Client: The target is a DUF2384 domain-containing protein from Cytophagales.

Target sequence: MEITVRVEDSEGPFLMELLRKFSFVQDVKQNQSSIASQIDVLWQQKASKLFETRKDFDSWLKNPNQAIDKRIPVDLLSEDGGFEVVTKLMGRLEHGIMA

Starting antibody Fv, numbered sequentially along each chain: VH: QVQLVQSGAEVKKPGSSVKVSCKASGYLFTLFRMHWVRQAPGQGLEWIGYINPGSGSIEYNQKFKDKATITADESTNTAYMELSSLRSEDTAVYYCARGLGQRGYWGQGTLVTVSS VL: DIQMTQSPSTLSASVGDRVTITCSASSSVSELHWYQQKPGKAPKLLIYTASNLQSGVPARFSGSGSGTEFTLTISSLQPDDFATYYCHQLDDDTATFGQGTKVEVK

In silico complex, binder last:
């Protein structure tokens, strides 16, 4: 079982050291990006060309989306593979605009 | 293809109201803001406000806050703008626009003439 | 509200002229766009985000500037370029158009 936690950057090294002391913890890894960092990447790479403003993109991320069975895109960013699902979802919006 | 088709020209008397429609097709209606912009004869463009049909967000230019009411109907992909208490200075062409930036499209315009 | 002031209001020019139009904002603007409008038609986007050329717009059009001062330049005016030009700012909540610059035949 894998567990992911979000902590302030300054507290990360301490928490990782603490977790490694437990005999039942198999592996402790730092994620390379946070949800906020993923949102910023999505904005810079693709969303700024689709949405009129950052506010509109943030709202879209927080609303249920029919194309993913009414799941909320921002919630997917905390799941394995969720970044790619959201990226593909935005790619479908881009194709519909280009028609 | 993206299309924005507005309702036809209107001639109204002072004090009455008018509701202009903007039917969208060829894109996801909830993805983009729908803006309303007017242009009086011989004058520049004036932004009235927008609705985001996806989030329900609505914003108005302060000048039009008591004049215009912007709504949208997702089931018909149609945005509406109602103008109340019409006066002669409200005579203008009224445009709907899907976004105002890179991916923007404009409707054909609706002439509203207010005369006694 | 941010106010947008264009200069000049009217400009007389000949085919081949270099045309420069300026737009000044009352406070710093992050999203500035330039539109072209011909009589009886809806506005057409030329430049987005100060300096990016919209697809299908001729390379003689260019934009520059940041903060509160922005410029639209037509390097060599063509007959199709006689029109009115608007700068436009967009933020999260509001939008504002400049008063317009009419480019006329000299």
């Amino acid at each position: 079982m894998e567990i992911t936690v979000r902590v302030e950057d300054s507290e990360g090294p301490f928490l990782m050291e603490l977790l490694r002391k437990f005999s039942f913890v198999q592996d402790v890894k730092q994620n390379q990006s946070s949800i906020a960092s993923q949102i910023d990447v999505l904005w810079q790479q693709k969303a700024s060309k689709l949405f009129e403003t950052r506010k509109d993109f943030d709202s879209w991320l927080k609303n249920p989306n029919q194309a993913i069975d009414k799941r909320i895109p921002v919630d997917l960013l905390s799941e394995d593979g969720g970044f790619e699902v959201v990226t593909k979802l935005m790619g479908r919006l881009e194709h519909g605009i280009m028609a | 293809q993206v299309q924005l088709v507005q309702s036809g020209a209107e001639v109204k008397k002072p004090g009455s109201s008018v509701k202009v429609s903007c039917k969208a097709s060829g894109y996801l209606f909830t993805l983009f803001r729908m803006h309303w912009v007017r242009q009086a004869p011989g004058q520049g463009l004036e932004w009235i406000g927008y609705i985001n049909p996806g989030s329900g967000s609505i914003e108005y230019n302060q000048k039009f806050k008591d004049k215009a009411t912007i709504t949208a109907d997702e089931s018909t992909n149609t945005a509406y703008m109602e103008l109340s208490s019409l006066r002669s200075e409200d005579t203008a062409v009224y445009y709907c626009a899907r976004g105002l930036g890179q991916r923007g499209y404009w409707g054909q315009g609706t002439l509203v003439t207010v005369s006694s | 509200d941010i106010q947008m002031t264009q200069s000049p209001s009217t400009l007389s020019a000949s085919v081949g002229d270099r045309v420069t139009i300026t737009c000044s904002a009352s406070s710093s603007v992050s999203e500035l766009h330039w539109y072209q409008q011909k009589p009886g038609k809806a506005p057409k986007l030329l430049i987005y985000t100060a300096s990016n050329l919209q697809s299908g717009v001729p390379a003689r059009f260019s934009g520059s500037g940041s903060g509160t001062e922005f410029t639209l330049t037509i390097s060599s005016l063509q007959p199709d370029d006689f029109a009115t030009y608007y700068c436009h700012q967009l933020d999260d909540d509001t939008a504002t158009f400049g008063q317009g610059t009419k480019v006329e035949v000299k």

Consultant: All structures and outcomes here are computed predictions, not measurements.

Client: How would you describe the impact of heavy-chain R33->I, H35->S and L100->G on binding?

Consultant: The starting design, our first template, has no reliable pose, so its contacts are unknown. The predicted impact is negative. The variant cannot be placed reliably either.

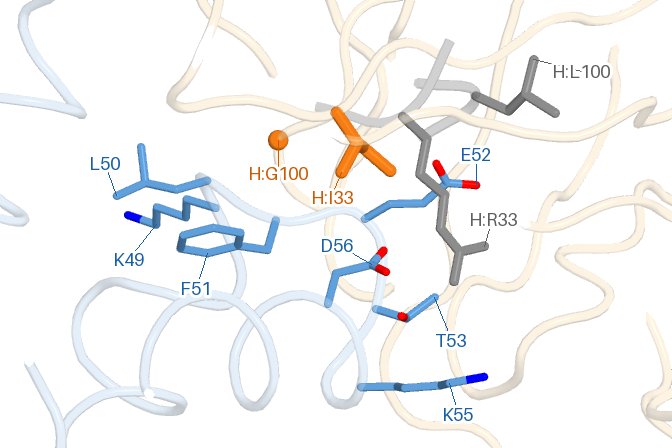
Heavy-chain R33->I and L100->G with target K49 to T53, K55 and D56, showing old side chains in gray, new in orange and target residues in blue. These views use one predicted model apiece and draw its polar contacts as dashes; only those that persist from model to model count as bonds in the text.

Client: Do heavy-chain N52->E and light-chain D92->Y give the target a stronger partner?

Consultant: No, a weaker one is predicted. One loop gains an acid and another loses one, without settling the pose.

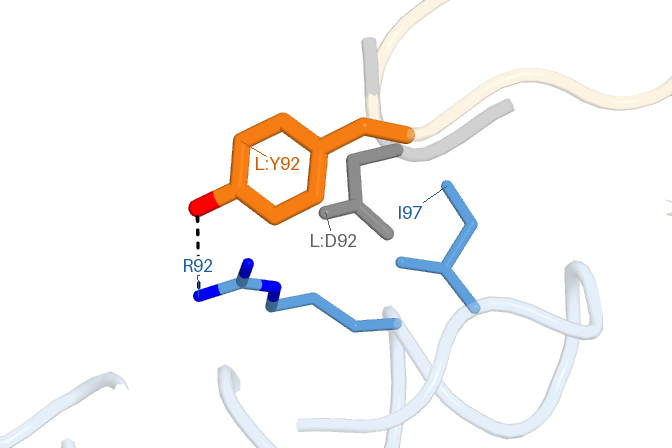
Light-chain D92->Y with target R92 and I97, the old binder overlaid on the new pose.

Client: Would heavy-chain Y50->H make the binder better?

Consultant: Probably not; it looks worse in the model. No dependable contacts explain why this smaller CDR-H2 ring fares badly.

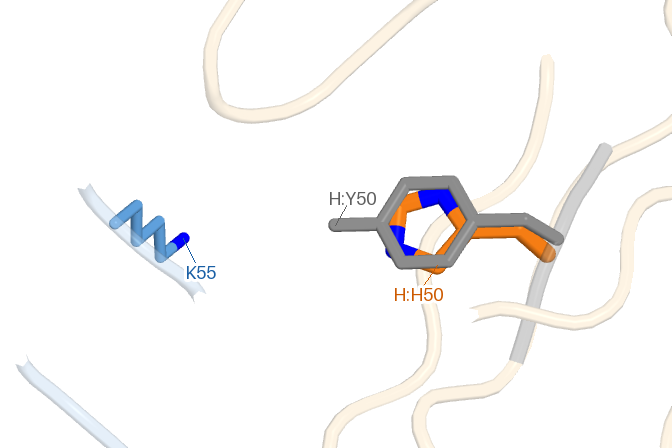
Heavy-chain Y50->H with target K55.

Client: What is the impact of heavy-chain F32->H and R103->K with light-chain L90->Y?

Consultant: Negative, the predictions suggest. The pose stays uncertain, and no substitution can be blamed alone.

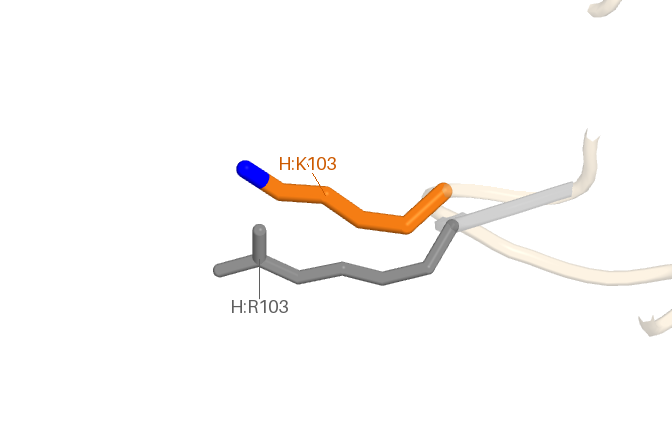
Heavy-chain R103->K, the old binder overlaid on the new pose, with no target residue near enough to draw.

Client: Do heavy-chain Y50->R and R103->N make a stronger partner?

Consultant: No, a weaker one is expected. Positive charge moves from CDR-H3 to CDR-H2, and no clear interface emerges.

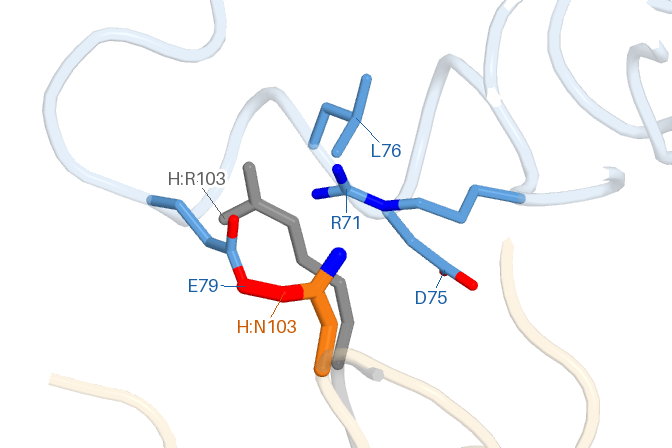
Heavy-chain R103->N with target R71, D75, L76 and E79, the old binder overlaid on the new pose.

Client: Would heavy-chain L100->R with light-chain D91->N and D92->E improve the binder?

Consultant: Probably not; it is predicted to be worse. Both CDR3 loops shift toward positive charge, with their placement unresolved.

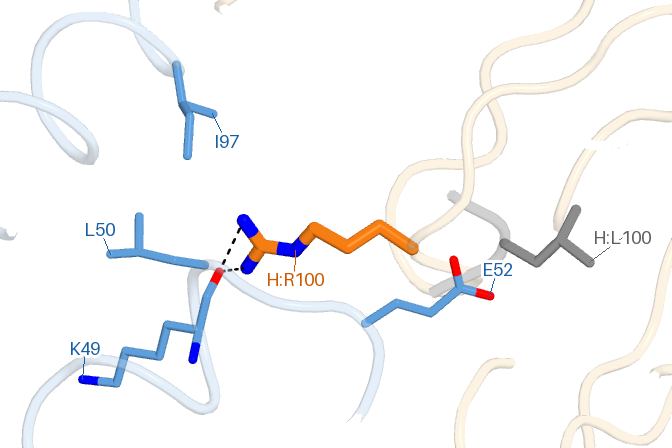
Heavy-chain L100->R with target K49, L50, E52 and I97.

Client: How do heavy-chain L28->I, F32->Y and G54->A affect binding?

Consultant: Negatively, by prediction. These are conservative changes in CDR-H1 and CDR-H2, and no trustworthy pose explains the loss.

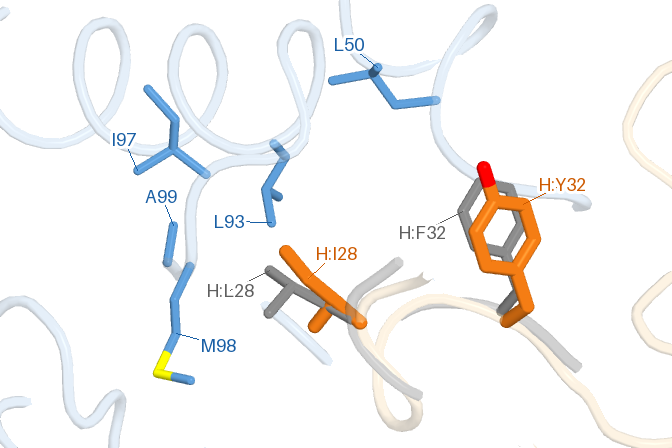
Heavy-chain L28->I and F32->Y with target L50, L93, I97, M98 and A99.

Client: Does heavy-chain R103->W alone make a stronger partner?

Consultant: No, a weaker one, as modelled. A bulky aromatic replaces a flexible cation, with contacts still unknown.

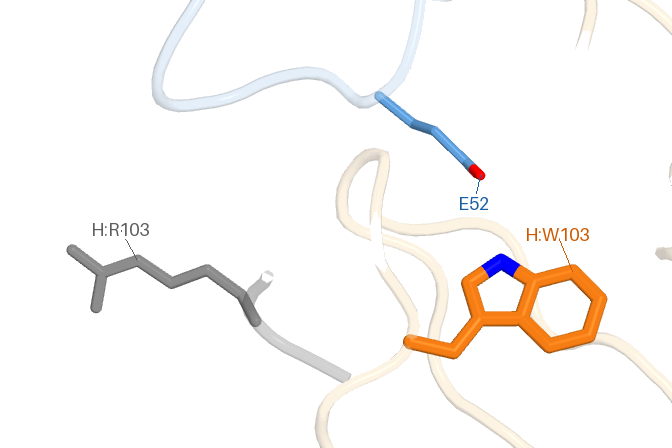
Heavy-chain R103->W with target E52, the old binder overlaid on the new pose.

Client: Would heavy-chain L28->R and L31->F, in CDR-H1, make the binder better?

Consultant: Probably not; the prediction is worse, with no firm pose to say why. The starting design remains the template.

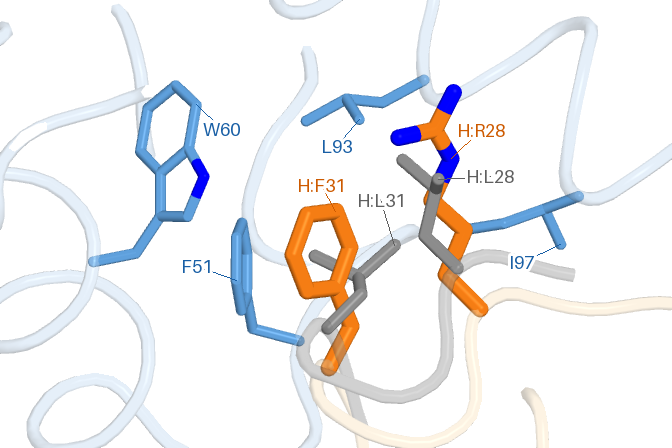
Heavy-chain L28->R and L31->F with target F51, W60, L93 and I97.

Client: What is the impact of heavy-chain S57->D, in CDR-H2?

Consultant: Most likely positive, by prediction, and this variant becomes the template. A credible pose appears, with heavy-chain D57 hydrogen-bonding to target S59. A carboxylate is a good acceptor for serine's hydroxyl, which may help anchor the loop.

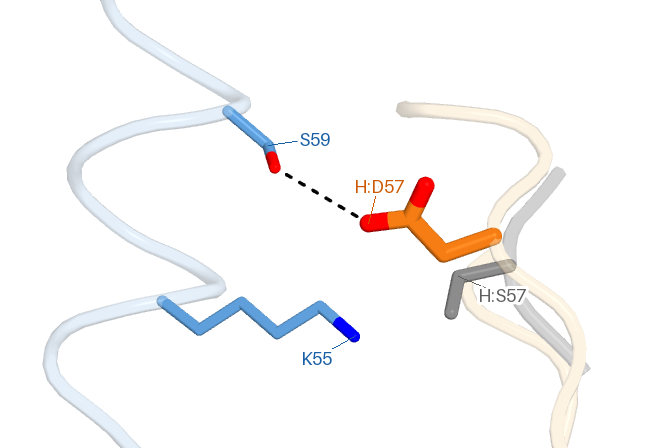
Heavy-chain S57->D with target K55 and S59.

Client: Does heavy-chain D57->S with light-chain A50->V and T94->S make a stronger partner? Of the old residues, only the aspartate has a steady contact, with target S59.

Consultant: No, a weaker one is predicted. The pose becomes uncertain again. Losing the aspartate is the likeliest cause, given its effect alone, though the light-chain substitutions may contribute.

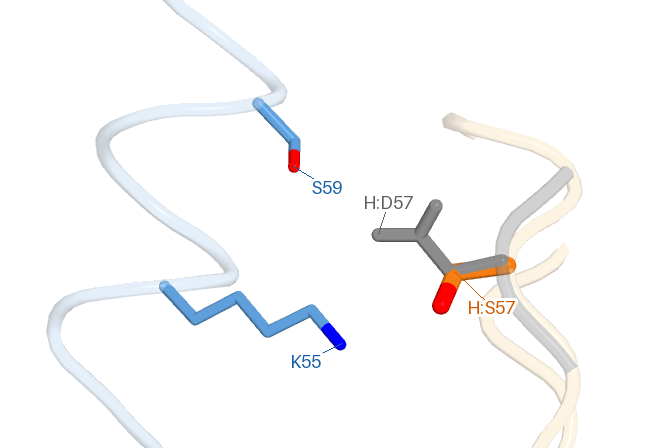
Heavy-chain D57->S with target K55 and S59.

Client: Would heavy-chain L31->W and R33->Y improve the binder? The leucine rests against target F51, L93 and I97; the arginine hydrogen-bonds to target T53 and forms a salt bridge with D56.

Consultant: Probably not; it looks far worse in the model, and loses its defined pose. Tyrosine cannot replace the salt bridge, and tryptophan may crowd the hydrophobic patch. Either could be responsible.

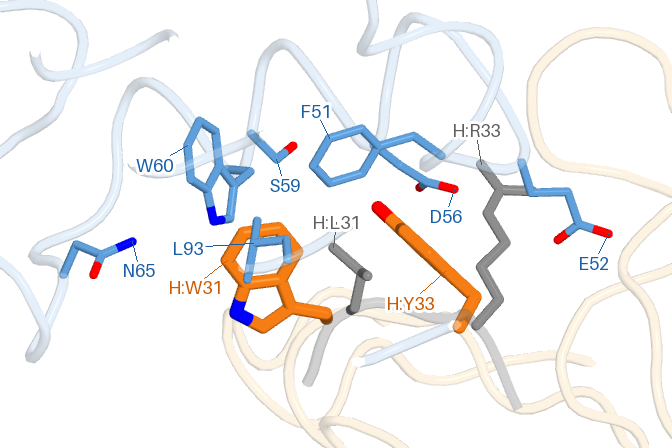
Heavy-chain L31->W and R33->Y overlaid on the template's pose, with target F51, E52, D56, S59, W60, N65 and L93.

Client: How do heavy-chain F32->L and Q102->L affect binding? The CDR-H1 phenylalanine lies against target I97, while the CDR-H3 glutamine has no consistent contact.

Consultant: Positively, the predictions suggest, so both join the template. Heavy-chain L32 still meets target I97, heavy-chain L102 finds no steady partner, and heavy-chain Y50 loses its hydrogen bond to target K55. Leucine may fit the isoleucine more comfortably, but the contacts do not explain the gain.

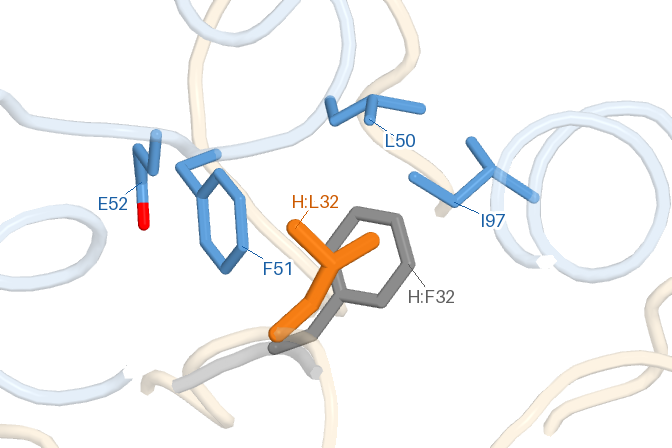
Heavy-chain F32->L with target L50, F51, E52 and I97.

Client: Do heavy-chain G26->I and light-chain L90->F make a stronger partner? The glycine grazes target G96 and A99, and the leucine sits against target E52 and T53.

Consultant: No, a far weaker one is predicted, with no dependable pose. Isoleucine may distort CDR-H1 where glycine allows a tight turn, or phenylalanine may crowd a polar spot.

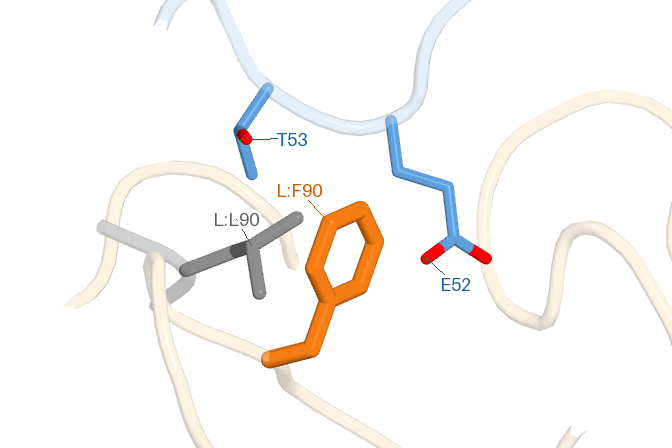
Light-chain L90->F with target E52 and T53.

Client: Would heavy-chain R103->N with light-chain E31->P and L90->S improve the binder? The arginine hydrogen-bonds to target K49's backbone and leans on I97 and M98. The glutamate has no steady contact, and the leucine touches target E52 and T53.

Consultant: Probably, yes; it is predicted to be far better, and becomes the template. Heavy-chain N103 hydrogen-bonds to the backbone of target K49 and L50 and still touches I97. Light-chain S90 hydrogen-bonds to target E52, while light-chain P31 has no steady partner. Heavy-chain V2 and Y105 now reach target A99, and heavy-chain Y27 gains contact with target I97 as heavy-chain L31 loses it.

Smaller polar side chains may satisfy this polar stretch and let the antibody sit closer. None earns sole credit, and heavy-chain R103->N also appears in a losing variant, with Y50->R on the starting design.

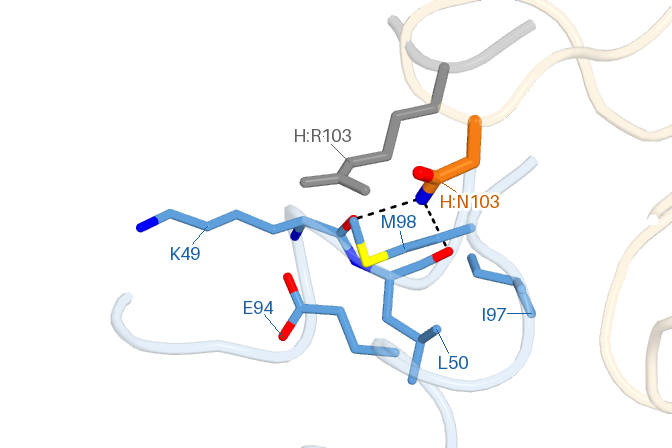
Heavy-chain R103->N with target K49, L50, E94, I97 and M98.

Client: What is the impact of heavy-chain N52->H and G54->D? The asparagine hydrogen-bonds to target D56, and the glycine brushes target N63.

Consultant: Strongly negative, by prediction. Heavy-chain H52 keeps the bond and presses against target D56, while heavy-chain D54 skims target W60 and N63. Target K55 switches its salt bridge from heavy-chain E59 to D57, target I97 trades heavy-chain Y27 for L31, and target A99 loses heavy-chain V2. The added bulk or charge may tilt the antibody, disturbing distant packing.

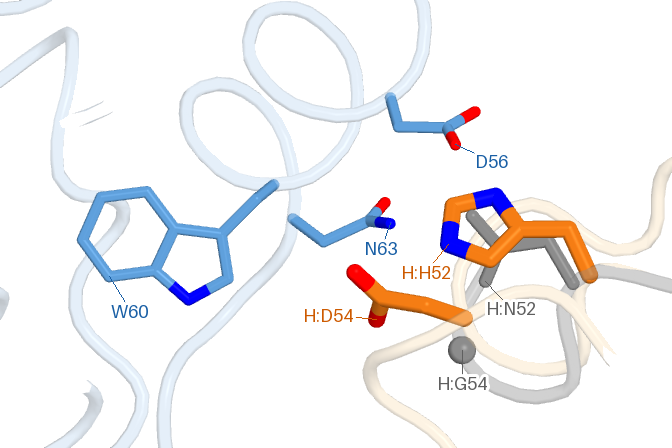
Heavy-chain N52->H and G54->D with target D56, W60 and N63.

Client: Which design is best overall?

Consultant: The one carrying heavy-chain F32->L, S57->D, Q102->L and R103->N with light-chain E31->P and L90->S. It is predicted to be far better than the start, with moderate confidence in its interface.

Final design: VH: QVQLVQSGAEVKKPGSSVKVSCKASGYLFTLLRMHWVRQAPGQGLEWIGYINPGSGDIEYNQKFKDKATITADESTNTAYMELSSLRSEDTAVYYCARGLGLNGYWGQGTLVTVSS VL: DIQMTQSPSTLSASVGDRVTITCSASSSVSPLHWYQQKPGKAPKLLIYTASNLQSGVPARFSGSGSGTEFTLTISSLQPDDFATYYCHQSDDDTATFGQGTKVEVK

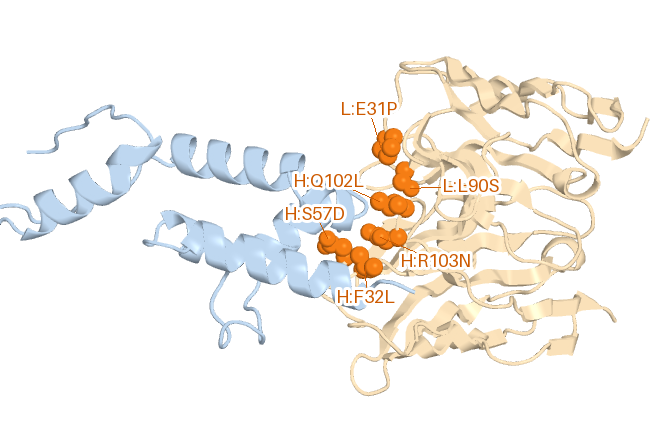
The whole final complex, target pale blue and binder pale orange, with side chains that differ from the start as orange spheres.

Client: What does this target want from a binder?

Consultant: The predictions favor hydrophobic cover on one patch: heavy-chain L31 on target F51 and L93, heavy-chain Y27 and L32 on target I97, and heavy-chain V2 and Y105 on target A99.

Beside it, they favor polar partners. Target E52 takes hydrogen bonds from heavy-chain H35, the heavy-chain L100 backbone and light-chain S90. Target D56 pairs with positively charged heavy-chain R33 and neutral N52. Target K55 draws the acids heavy-chain E59 and light-chain D92 and D93, plus heavy-chain Y50, whose bond is back in the final model. Heavy-chain R98 and N103 hold the target's backbone. Aspartate is also favored at heavy-chain 57, although its bond to target S59 is not among the final contacts.

The predictions argue against losing heavy-chain R33's charge or adding bulk at heavy-chain 26, 31, 52 and 54 or light-chain 90, though each warning rests on substitutions made in combination.